A binder for this site on an XRE family transcriptional regulator has to cover two kinds of surface at once. Short strands present nonpolar side chains, while among and beside them lie exposed backbone groups and charged residues that are costly to bury without a partner. Both the structures described here and the verdicts on whether a change strengthens, weakens or preserves binding come from computation rather than measurement.

The target sequence is: MKQLTTAQKQREILANNLNELLELKRKTQADVIRDTGFAEATVRSWFSGEKYPRLDKIQALADYFNVPRSRITEEQIDGMLKVSQLVSIPIIGDIACGDPITAVENIQGYRDEAADTLPTGNLFYLHCKGNSMAPTIPNGAYVLIRQQPDVEDGEIAAVLVNGDTEATLKRVKRQGSLVMLMPDNQSYDPYVVTPDNPARILGKALKMSADL

The starting design, a helical minibinder, is: DIYREALRALKRLIKEDIEGAKEVLEILEKRKEEVYEKLRSNPESSKEDRRLFFMLFKLTIVLFMDIEEAEQ

Backbone model:
């Protein structure tokens, strides 16, 4: 059994990324050698994991493949840069984030997600209306929710408040038996959960995305 | 609003006829799943179907939890 050093691991990561980029960009090592002008033995040593290029060579390769340097140097373990299949997640409605002003619903469409990045469970998007979770979740962001009955301390949840009549986004803070529903925007008031002011978890906010 | 009226009616039903409330929950859960599958399979799904799903989603969570509490 062979244990890789940190340097060997970094060389292996870079080599794997470069070989993936050949496939994605429909190039060969010969193309890279010809098009960059680098010495053949040098280029082959990068693709085999024998040597690690200096920063200026990494930048040249990034420019050649039209990718950021991180695509070459960093391990691709989360799958964000490699998508094998897309799944469309429905946007099912708006959620109040402190914006009381519009009755006009902008409930349209779907948001595509890489299937291998999604957890199991019942997933849907909500469209955030207002700034009560700013700067974390800005107005107009889409928030991916997984249906679940509870969340851990400090996590963001879709919750029902006001006698189960109002759905909103809040950060759940727990201290002993005390539960607080916290807006991330300090201009808004927290909710203290009591028998006279109950709250119910609809699901966990997993991620957000916004169109700029 | 339809959601608030349904919510009040279901909370009353739990107090008056918990076995009836359980039967309603099963019906709503089935309907929720049907509407969700419609949303996933039809990218031009109606605004009404999305509103219906979100209403059913909220109602079924509330009904389930209130039944659990009443039976403790």
């Amino acid at each position: 059994m062979k244990q890789l050093t940190t340097a060997q691991k970094q060389r292996e990561i870079l080599a794997n990324n470069l070989n993936e980029l050949l496939e994605l960009k429909r190039k060969t090592q010969a193309d890279v050698i010809r098009d960059t002008g680098f010495a053949e033995a040098t280029v082959r040593s990068w693709f085999s994991g024998e040597k690690y290029p200096r920063l200026d060579k990494i930048q040249a390769l990034a420019d050649y493949f039209n990718v950021p340097r991180s695509r070459i140097t960093e391990e691709q373990i989360d799958g964000m840069l490699k998508v094998s299949q897309l799944v469309s997640i429905p946007i099912i409605g708006d959620i109040a984030c402190g914006d009381p002003i519009t009755a006009v619903e902008n409930i349209q469409g779907y948001r595509d997600e890489a299937a291998d990045t999604l957890p199991t469970g019942n997933l849907f998007y909500l469209h955030c209306k207002g700034n009560s979770m700013a700067p974390t979740i800005p107005n107009g962001a889409y928030v991916l929710i997984r249906q679940q009955p509870d969340v851990e301390d400090g996590e963001i949840a879709a919750v029902l408040v006001n006698g189960d009549t109002e759905a909103t986004l809040k950060r759940v803070k727990r201290q002993g038996s005390l539960v607080m529903l916290m807006p991330d925007n300090q201009s808004y008031d927290p909710y203290v959960v009591t028998p006279d002011n109950p709250a119910r978890i609809l699901g966990k906010a997993l991620k957000m995305s916004a169109d700029l | 609003d339809i959601y608030r009226e349904a919510l009040r009616a279901l909370k009353r039903l739990i107090k008056e006829d918990i076995e009836g409330a359980k039967e309603v929950l099963e019906i709503l859960e089935k309907r929720k799943e049907e509407v969700y599958e419609k949303l996933r399979s039809n990218p031009e799904s109606s605004k009404e179907d999305r509103r219906l799903f979100f209403m059913l989603f909220k109602l079924t969570i509330v009904l389930f939890m209130d039944i659990e509490e009443a039976e403790q």

Every swap is made in the binder, and each variant is built on the running best and compared with it. In what follows, residues numbered up to 72 are the binder's and those with higher numbers are the target's. At the outset, the binder's third helix lies across the target's Ile92, Phe124, Leu126 and Leu202, its second helix passes Pro90, and its first approaches Asp164 and Thr165.

With Arg50Tyr and Met65Ile, both in the third helix, the predicted affinity falls. Arg50 hydrogen-bonds to the backbone of the target's Ile91 and Gly109 and rests against Ile92, Ile107 and Gln108, while Met65 lies against Arg200. Tyrosine is unlikely to reproduce arginine's bonds, but the variant has no reliable bound structure, and either swap could be responsible.

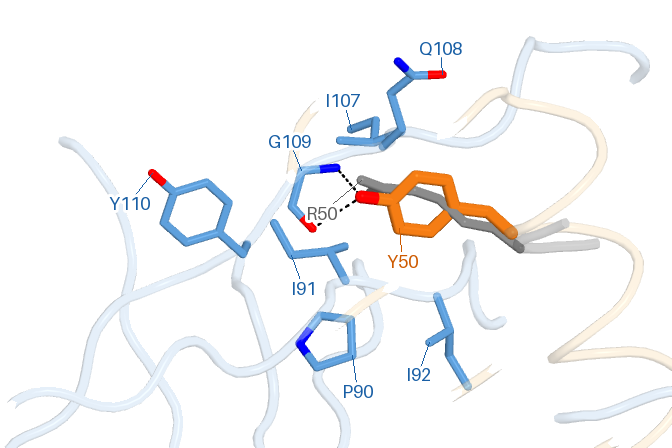
Arg50Tyr near the target's Ile91, Ile92 and Gly109, with the old side chain in gray, the new one in orange and target residues in blue. Each close-up shows one of several predicted models, with close polar atoms joined by dashes; the discussion ignores those that don't recur across predictions.

The verdict on Tyr36Asp with Arg40Leu, in the second helix, is that modelled binding deteriorates sharply. Tyr36 packs against the target's Pro90 and hydrogen-bonds to the Leu123 backbone, whereas Arg40 only grazes the surface. No dependable placement emerges, but a short, charged aspartate seems a poor substitute for a ring with that reach.

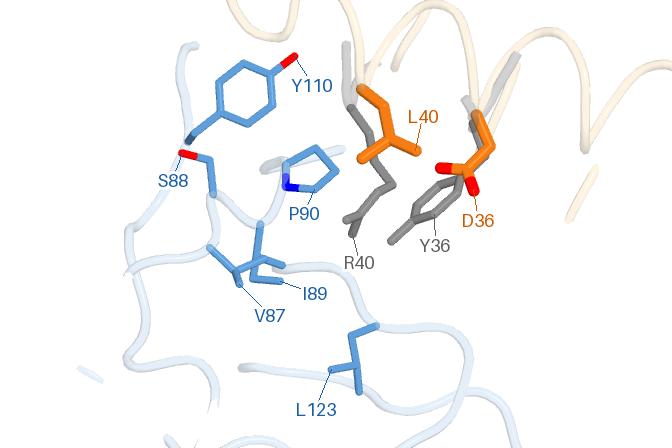
Arg40Leu and Tyr36Asp, superposed on the earlier pose, beside the target's Ser88, Pro90, Tyr110 and Leu123.

Ser45Glu and Val62Ala leave the design a much weaker predicted binder, with no well-defined docking. Ser45, in the loop before the third helix, hydrogen-bonds to the target's Tyr110, and Val62 sits against Asp164 and Arg200. Glutamate may disturb the loop, and alanine offers less packing surface.

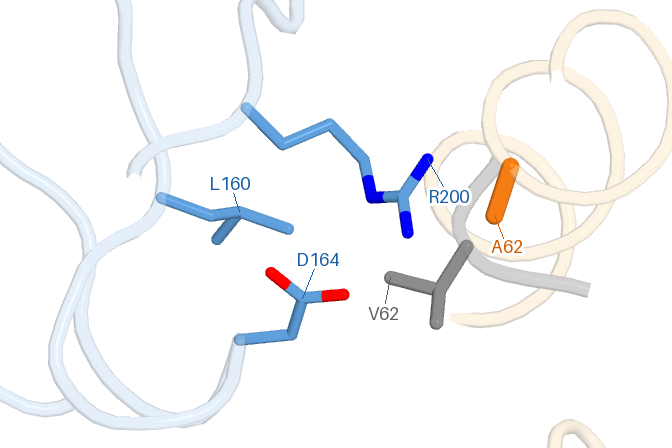
Val62Ala beside the target's Leu160, Asp164 and Arg200.

Tyr36Phe with Asp66Asn: computed binding drops far below the running best, and the complex becomes uncertain. Both swaps nearly preserve shape while removing a polar function. Phenylalanine lacks the hydroxyl that can bond to the target's Leu123 backbone. Asparagine relieves the like-charge pairing of Asp66 with Asp164, but cannot keep its salt bridge to Arg200.

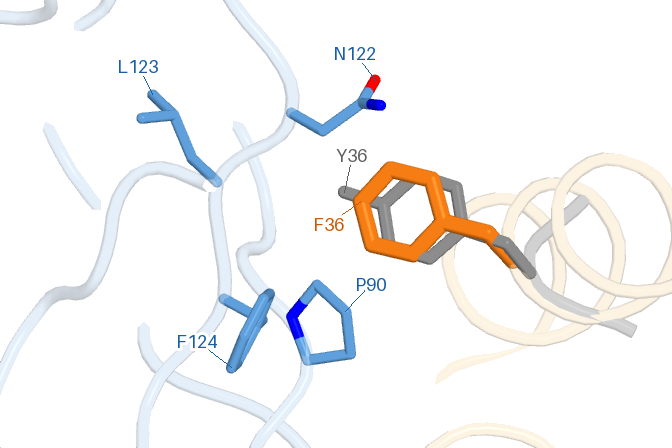
Tyr36Phe beside the target's Pro90, Asn122, Leu123 and Phe124.

With Arg4Gln and Phe57Gln, the expected affinity falls steeply. Arg4, in the first helix, leans on the target's Thr165, and Phe57, in the third, contacts Phe124, Gln147 and Leu202. The model cannot place this variant securely, though a polar amide against that largely nonpolar patch is a plausible liability.

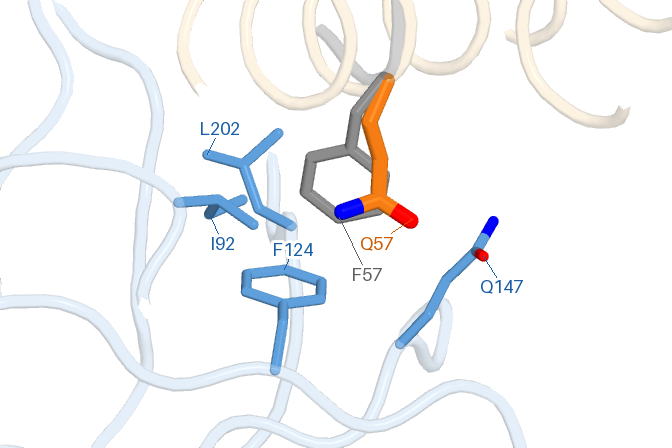
Phe57Gln, superposed on the earlier pose, near the target's Phe124, Gln147 and Leu202.

For Ile14Val with Arg50Phe, the takeaway is that predicted binding improves. Position 14, in the first helix, has no lasting contact with the target in either form. Phe50 gives up arginine's backbone hydrogen bonds and instead nestles against Ile91, Ile92, Gln108, Gly109 and Tyr110, while the binder's Glu69 gains a salt bridge to Arg200. Nonpolar packing appears to suit this spot, although an indirect effect of Val14 cannot be excluded. Both swaps are carried forward.

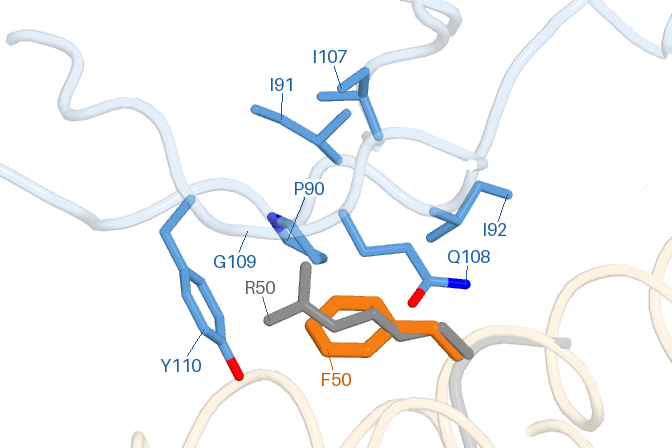
Arg50Phe among the target's Ile91, Ile92, Gln108, Gly109 and Tyr110.

Leu7Thr and Phe54Leu make for a far weaker binder in the model, which finds no convincing complex. Leu7, in the first helix, rests on the target's Asp164, and Phe54, in the third, covers Ile92 and Leu126. Both replacements are smaller, and leucine may not span the surface that the flat ring does.

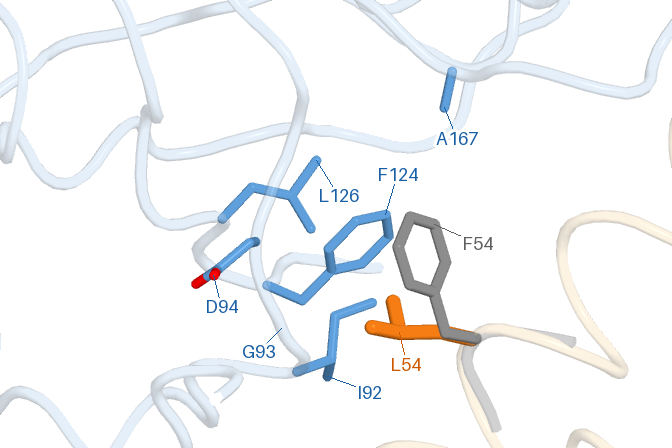
Phe54Leu, superposed on the earlier pose, near the target's Ile92, Phe124 and Leu126.

Arg4His with Leu39Tyr: predicted binding deteriorates greatly, and the bound arrangement is unresolved. Arg4 touches the target's Thr165, while Leu39, in the second helix, hydrogen-bonds through its backbone to Tyr110. Any residue could offer that backbone group, so a penalty at position 39 would more likely come from fitting the bulky ring.

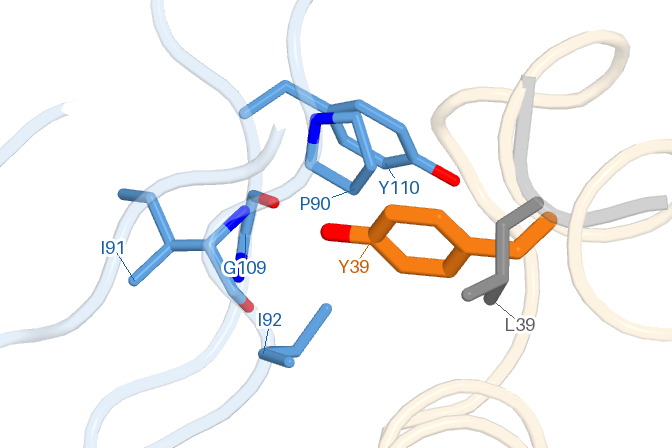
Leu39Tyr, superposed on the earlier pose, beside the target's Pro90, Ile92 and Tyr110.

With Ile61Val and Met65Glu, a turn apart on the third helix, the computed affinity rises. Val61 keeps isoleucine's contact with the target's Leu202. Glu65 lies along Arg200 as methionine did and adds a salt bridge, apparently taking over from Glu69, whose bridge disappears. Val62 gains packing against Arg200, and Asp66 no longer sits close to the like-charged Asp164. Better charge pairing is a likely contributor, though the swaps are not separated. This variant becomes the running best.

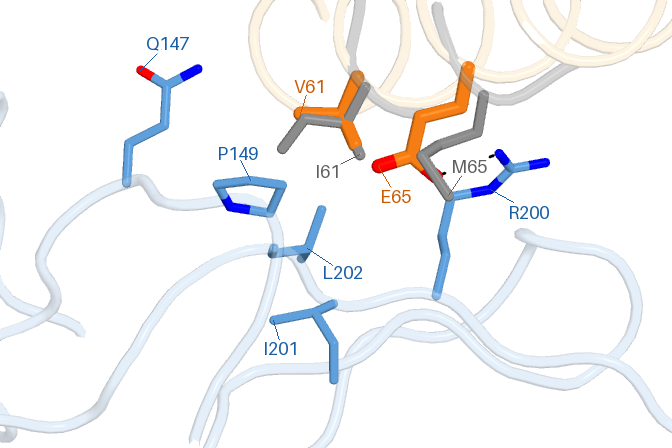
Ile61Val and Met65Glu beside the target's Gln147, Arg200 and Leu202.

The result for Pro43Arg with Phe54Arg is that modelled binding worsens markedly. In the loop, Arg43 packs against the target's Tyr110, which proline only brushed, and forms a salt bridge with Asp112. Arg54, however, scarcely reaches Ile92 and leaves Leu126 uncovered, and the binder's Tyr3, Phe50 and Lys58 each lose some packing. A peripheral salt bridge seems unable to repay the loss of a central nonpolar contact.

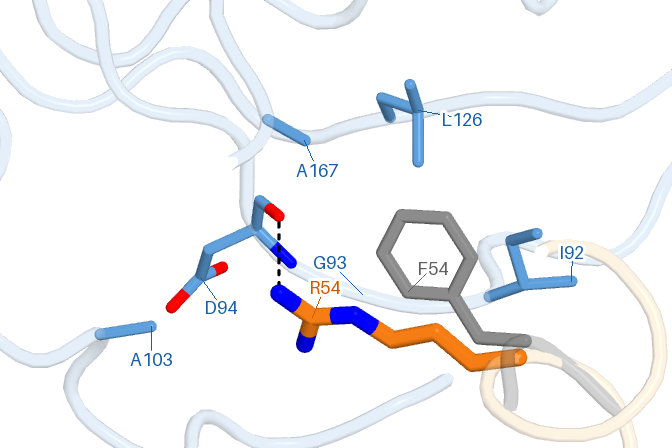
Phe54Arg near the target's Ile92, Gly93, Asp94 and Leu126.

Tyr3Lys and Phe57Leu leave the design about as good a predicted binder, and the running best stands. Lys3 abandons tyrosine's hydrogen bond to the target's Asp164 backbone and its packing on Thr165. Leu57 retains Phe124 and Gln147 but loses Leu202, as does Lys58. Meanwhile the second helix gains, with Glu33 bonding to Asn122 and Tyr36 settling against Asn122 and Leu123. These changes may cancel, and position 57 evidently need not be aromatic.

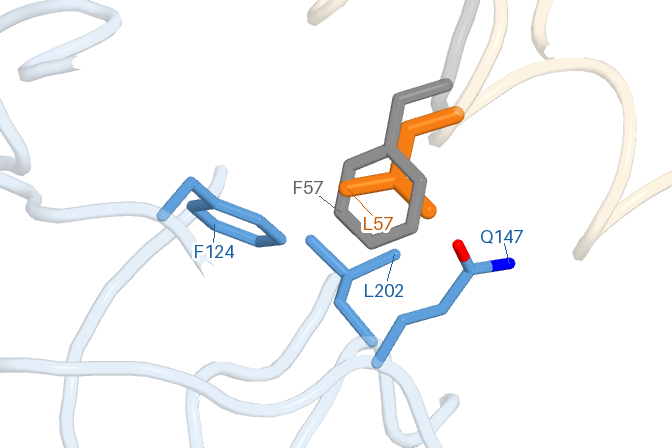
Phe57Leu beside the target's Phe124, Gln147 and Leu202.

Arg40Met with Phe57Val: expected binding improves over the running best. Met40 packs against the target's Pro90, which arginine hardly met, whereas Val57 makes only glancing contact with Phe124, Gln147 and Leu202. Tyr3 slips off Thr165, but Lys32 now hydrogen-bonds to Gln147, and Tyr36 again lies against Asn122 and Leu123. Since Leu57 came with the same change at Tyr36, a smaller nonpolar residue here may let the second helix sit closer. Both swaps are kept.

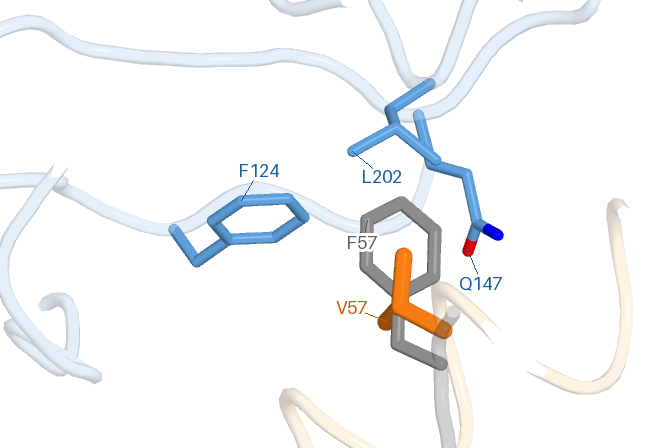
Phe57Val beside the target's Phe124, Gln147 and Leu202.

With Ser45Ala and Phe54Arg, the predicted affinity falls a long way, and no trustworthy complex is obtained. Ser45 by now only skims the target's Tyr110, while Phe54 still covers Ile92 and Leu126. Arg54 has now fared badly with different partners, which points to the charged side chain on this nonpolar patch as the likelier cause.

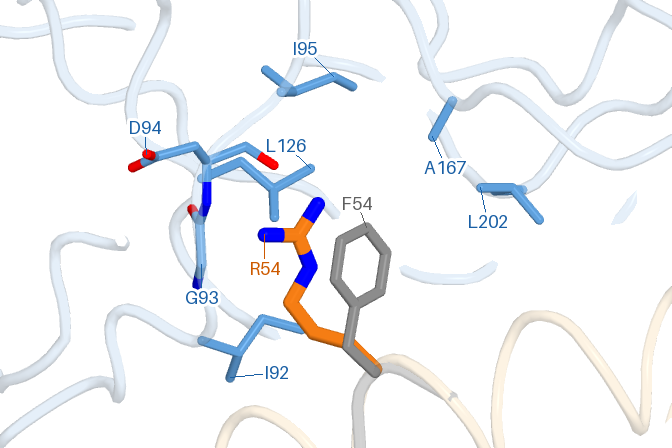
Phe54Arg, superposed on the earlier pose, near the target's Ile92, Asp94 and Leu126.

For Tyr36Leu with Val61Ile, computed binding deteriorates severely. Ile61 touches the target's Arg200 and Leu202 just as valine does. Leu36 still meets Asn122 but loses both the packing on Leu123 and the hydrogen bond to its backbone. Aspartate, phenylalanine and leucine at position 36 all lack tyrosine's hydroxyl, so that bond is a reasonable common explanation.

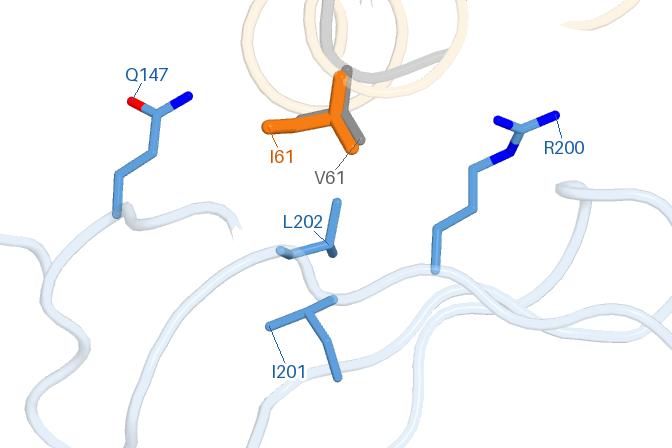
Val61Ile beside the target's Gln147, Arg200 and Leu202.

Leu39Asn and Phe54Tyr yield a much weaker predicted binder. Asn39 keeps the backbone bond to the target's Tyr110 but loses leucine's contact with Pro90. Met40 also leaves Pro90, and Phe50 draws away from Ile91 and Gly109, although Pro43 gains a backbone bond to Tyr110. Tyr54 still covers Ile92 and Leu126, so the visible damage centers on position 39, though burying the added hydroxyl could also carry a cost.

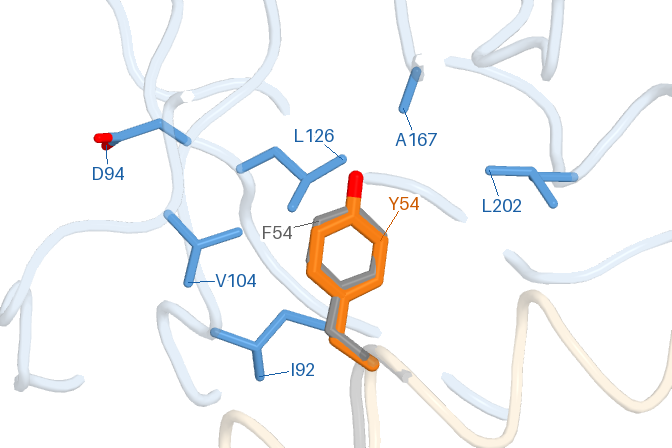
Phe54Tyr near the target's Ile92, Asp94, Leu126 and Ala167.

Tyr3His with Leu39Ile: modelled binding sinks well below the running best. His3 lacks the hydrogen bond to the target's Asp164 backbone, but so did Lys3 in a variant that held its ground. Ile39 keeps leucine's contacts and adds packing on Tyr110, yet Phe50 loses touch with Pro90, Ile91 and Gly109. As with asparagine, altering the shape at position 39 may unseat this neighboring ring.

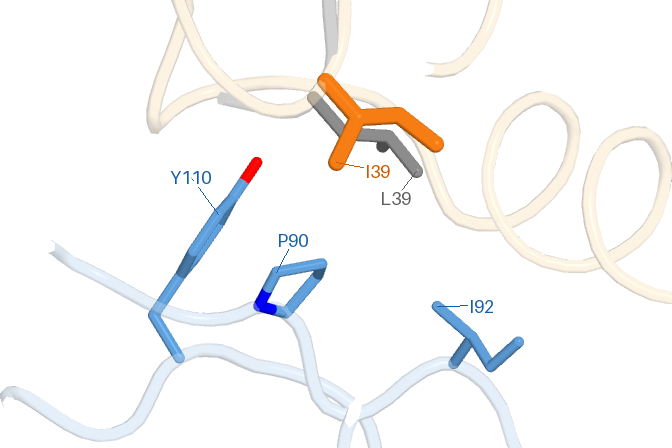
Leu39Ile beside the target's Pro90, Ile92 and Tyr110.

With Arg4Met and Val61Thr, the predicted affinity stays about where it was, and neither swap is adopted. Met4 packs against the target's Thr165, which arginine now only grazes. Thr61, close to valine in shape, preserves the contacts with Arg200 and Leu202, suggesting that this position can accommodate a hydroxyl.

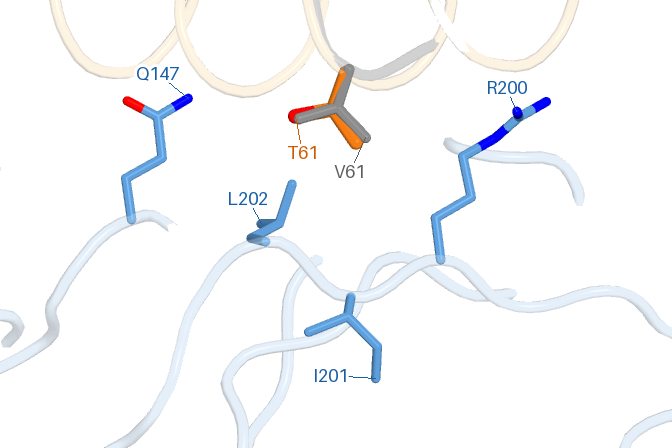
Val61Thr beside the target's Gln147, Arg200 and Leu202.

The outcome of Phe50Tyr with Glu65Asp is that computed binding declines. Tyr50 keeps much of the ring's packing but loses the target's Ile91 and Gly109. The shorter Asp65 retains the salt bridge to Arg200 without lying along its side chain. Each swap gives up some fit, and because Tyr50 is accompanied by a change at position 65 on both occasions, its own cost remains uncertain.

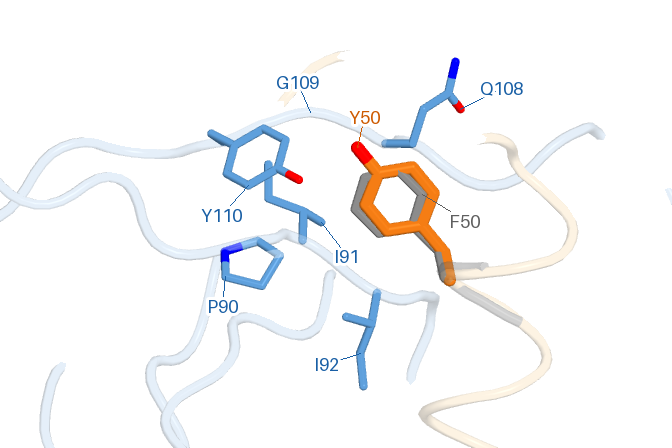
Phe50Tyr among the target's Pro90, Ile91, Ile92, Gln108, Gly109 and Tyr110.

The best design overall carries Ile14Val, Arg40Met, Arg50Phe, Phe57Val, Ile61Val and Met65Glu. It is predicted to bind far better than the starting design, through a confidently modelled interface.

Its sequence is: DIYREALRALKRLVKEDIEGAKEVLEILEKRKEEVYEKLMSNPESSKEDFRLFFMLVKLTVVLFEDIEEAEQ

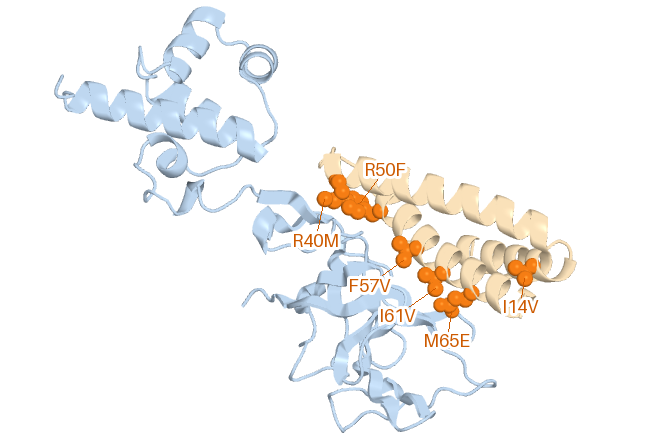
The final complex, with the target in pale blue, the binder in pale orange and the side chains that differ from the start as orange spheres.

Because the swaps come in pairs, the preferences of this target are inferences. At the center, the predictions favor phenylalanine at binder positions 50 and 54, the first on the stretches from Pro90 to Ile92 and Gln108 to Tyr110, the second over Ile92 and Leu126. The unvaried Phe53 lies beside them on Ile92 and Phe124. Position 57 appears to need less bulk, with valine or leucine accommodated. On the second helix, the predictions favor tyrosine at 36 for its bond to the Leu123 backbone, and leucine at 39 and methionine at 40 against Pro90. Around the target's Arg200, they favor a compact branched residue at 61, valine at 62, and acidic side chains at 65 and 66, with glutamate at 65 long enough to pack as well as pair. Positions 3 and 4 accept some substitutions.

The modelled results argue against charge or added hydroxyls on the central rings, a smaller residue at 54, a polar one at 57, and any of the tested replacements for Tyr36 or Leu39. They also give little reason to trade packing at the center for a new contact at the edge.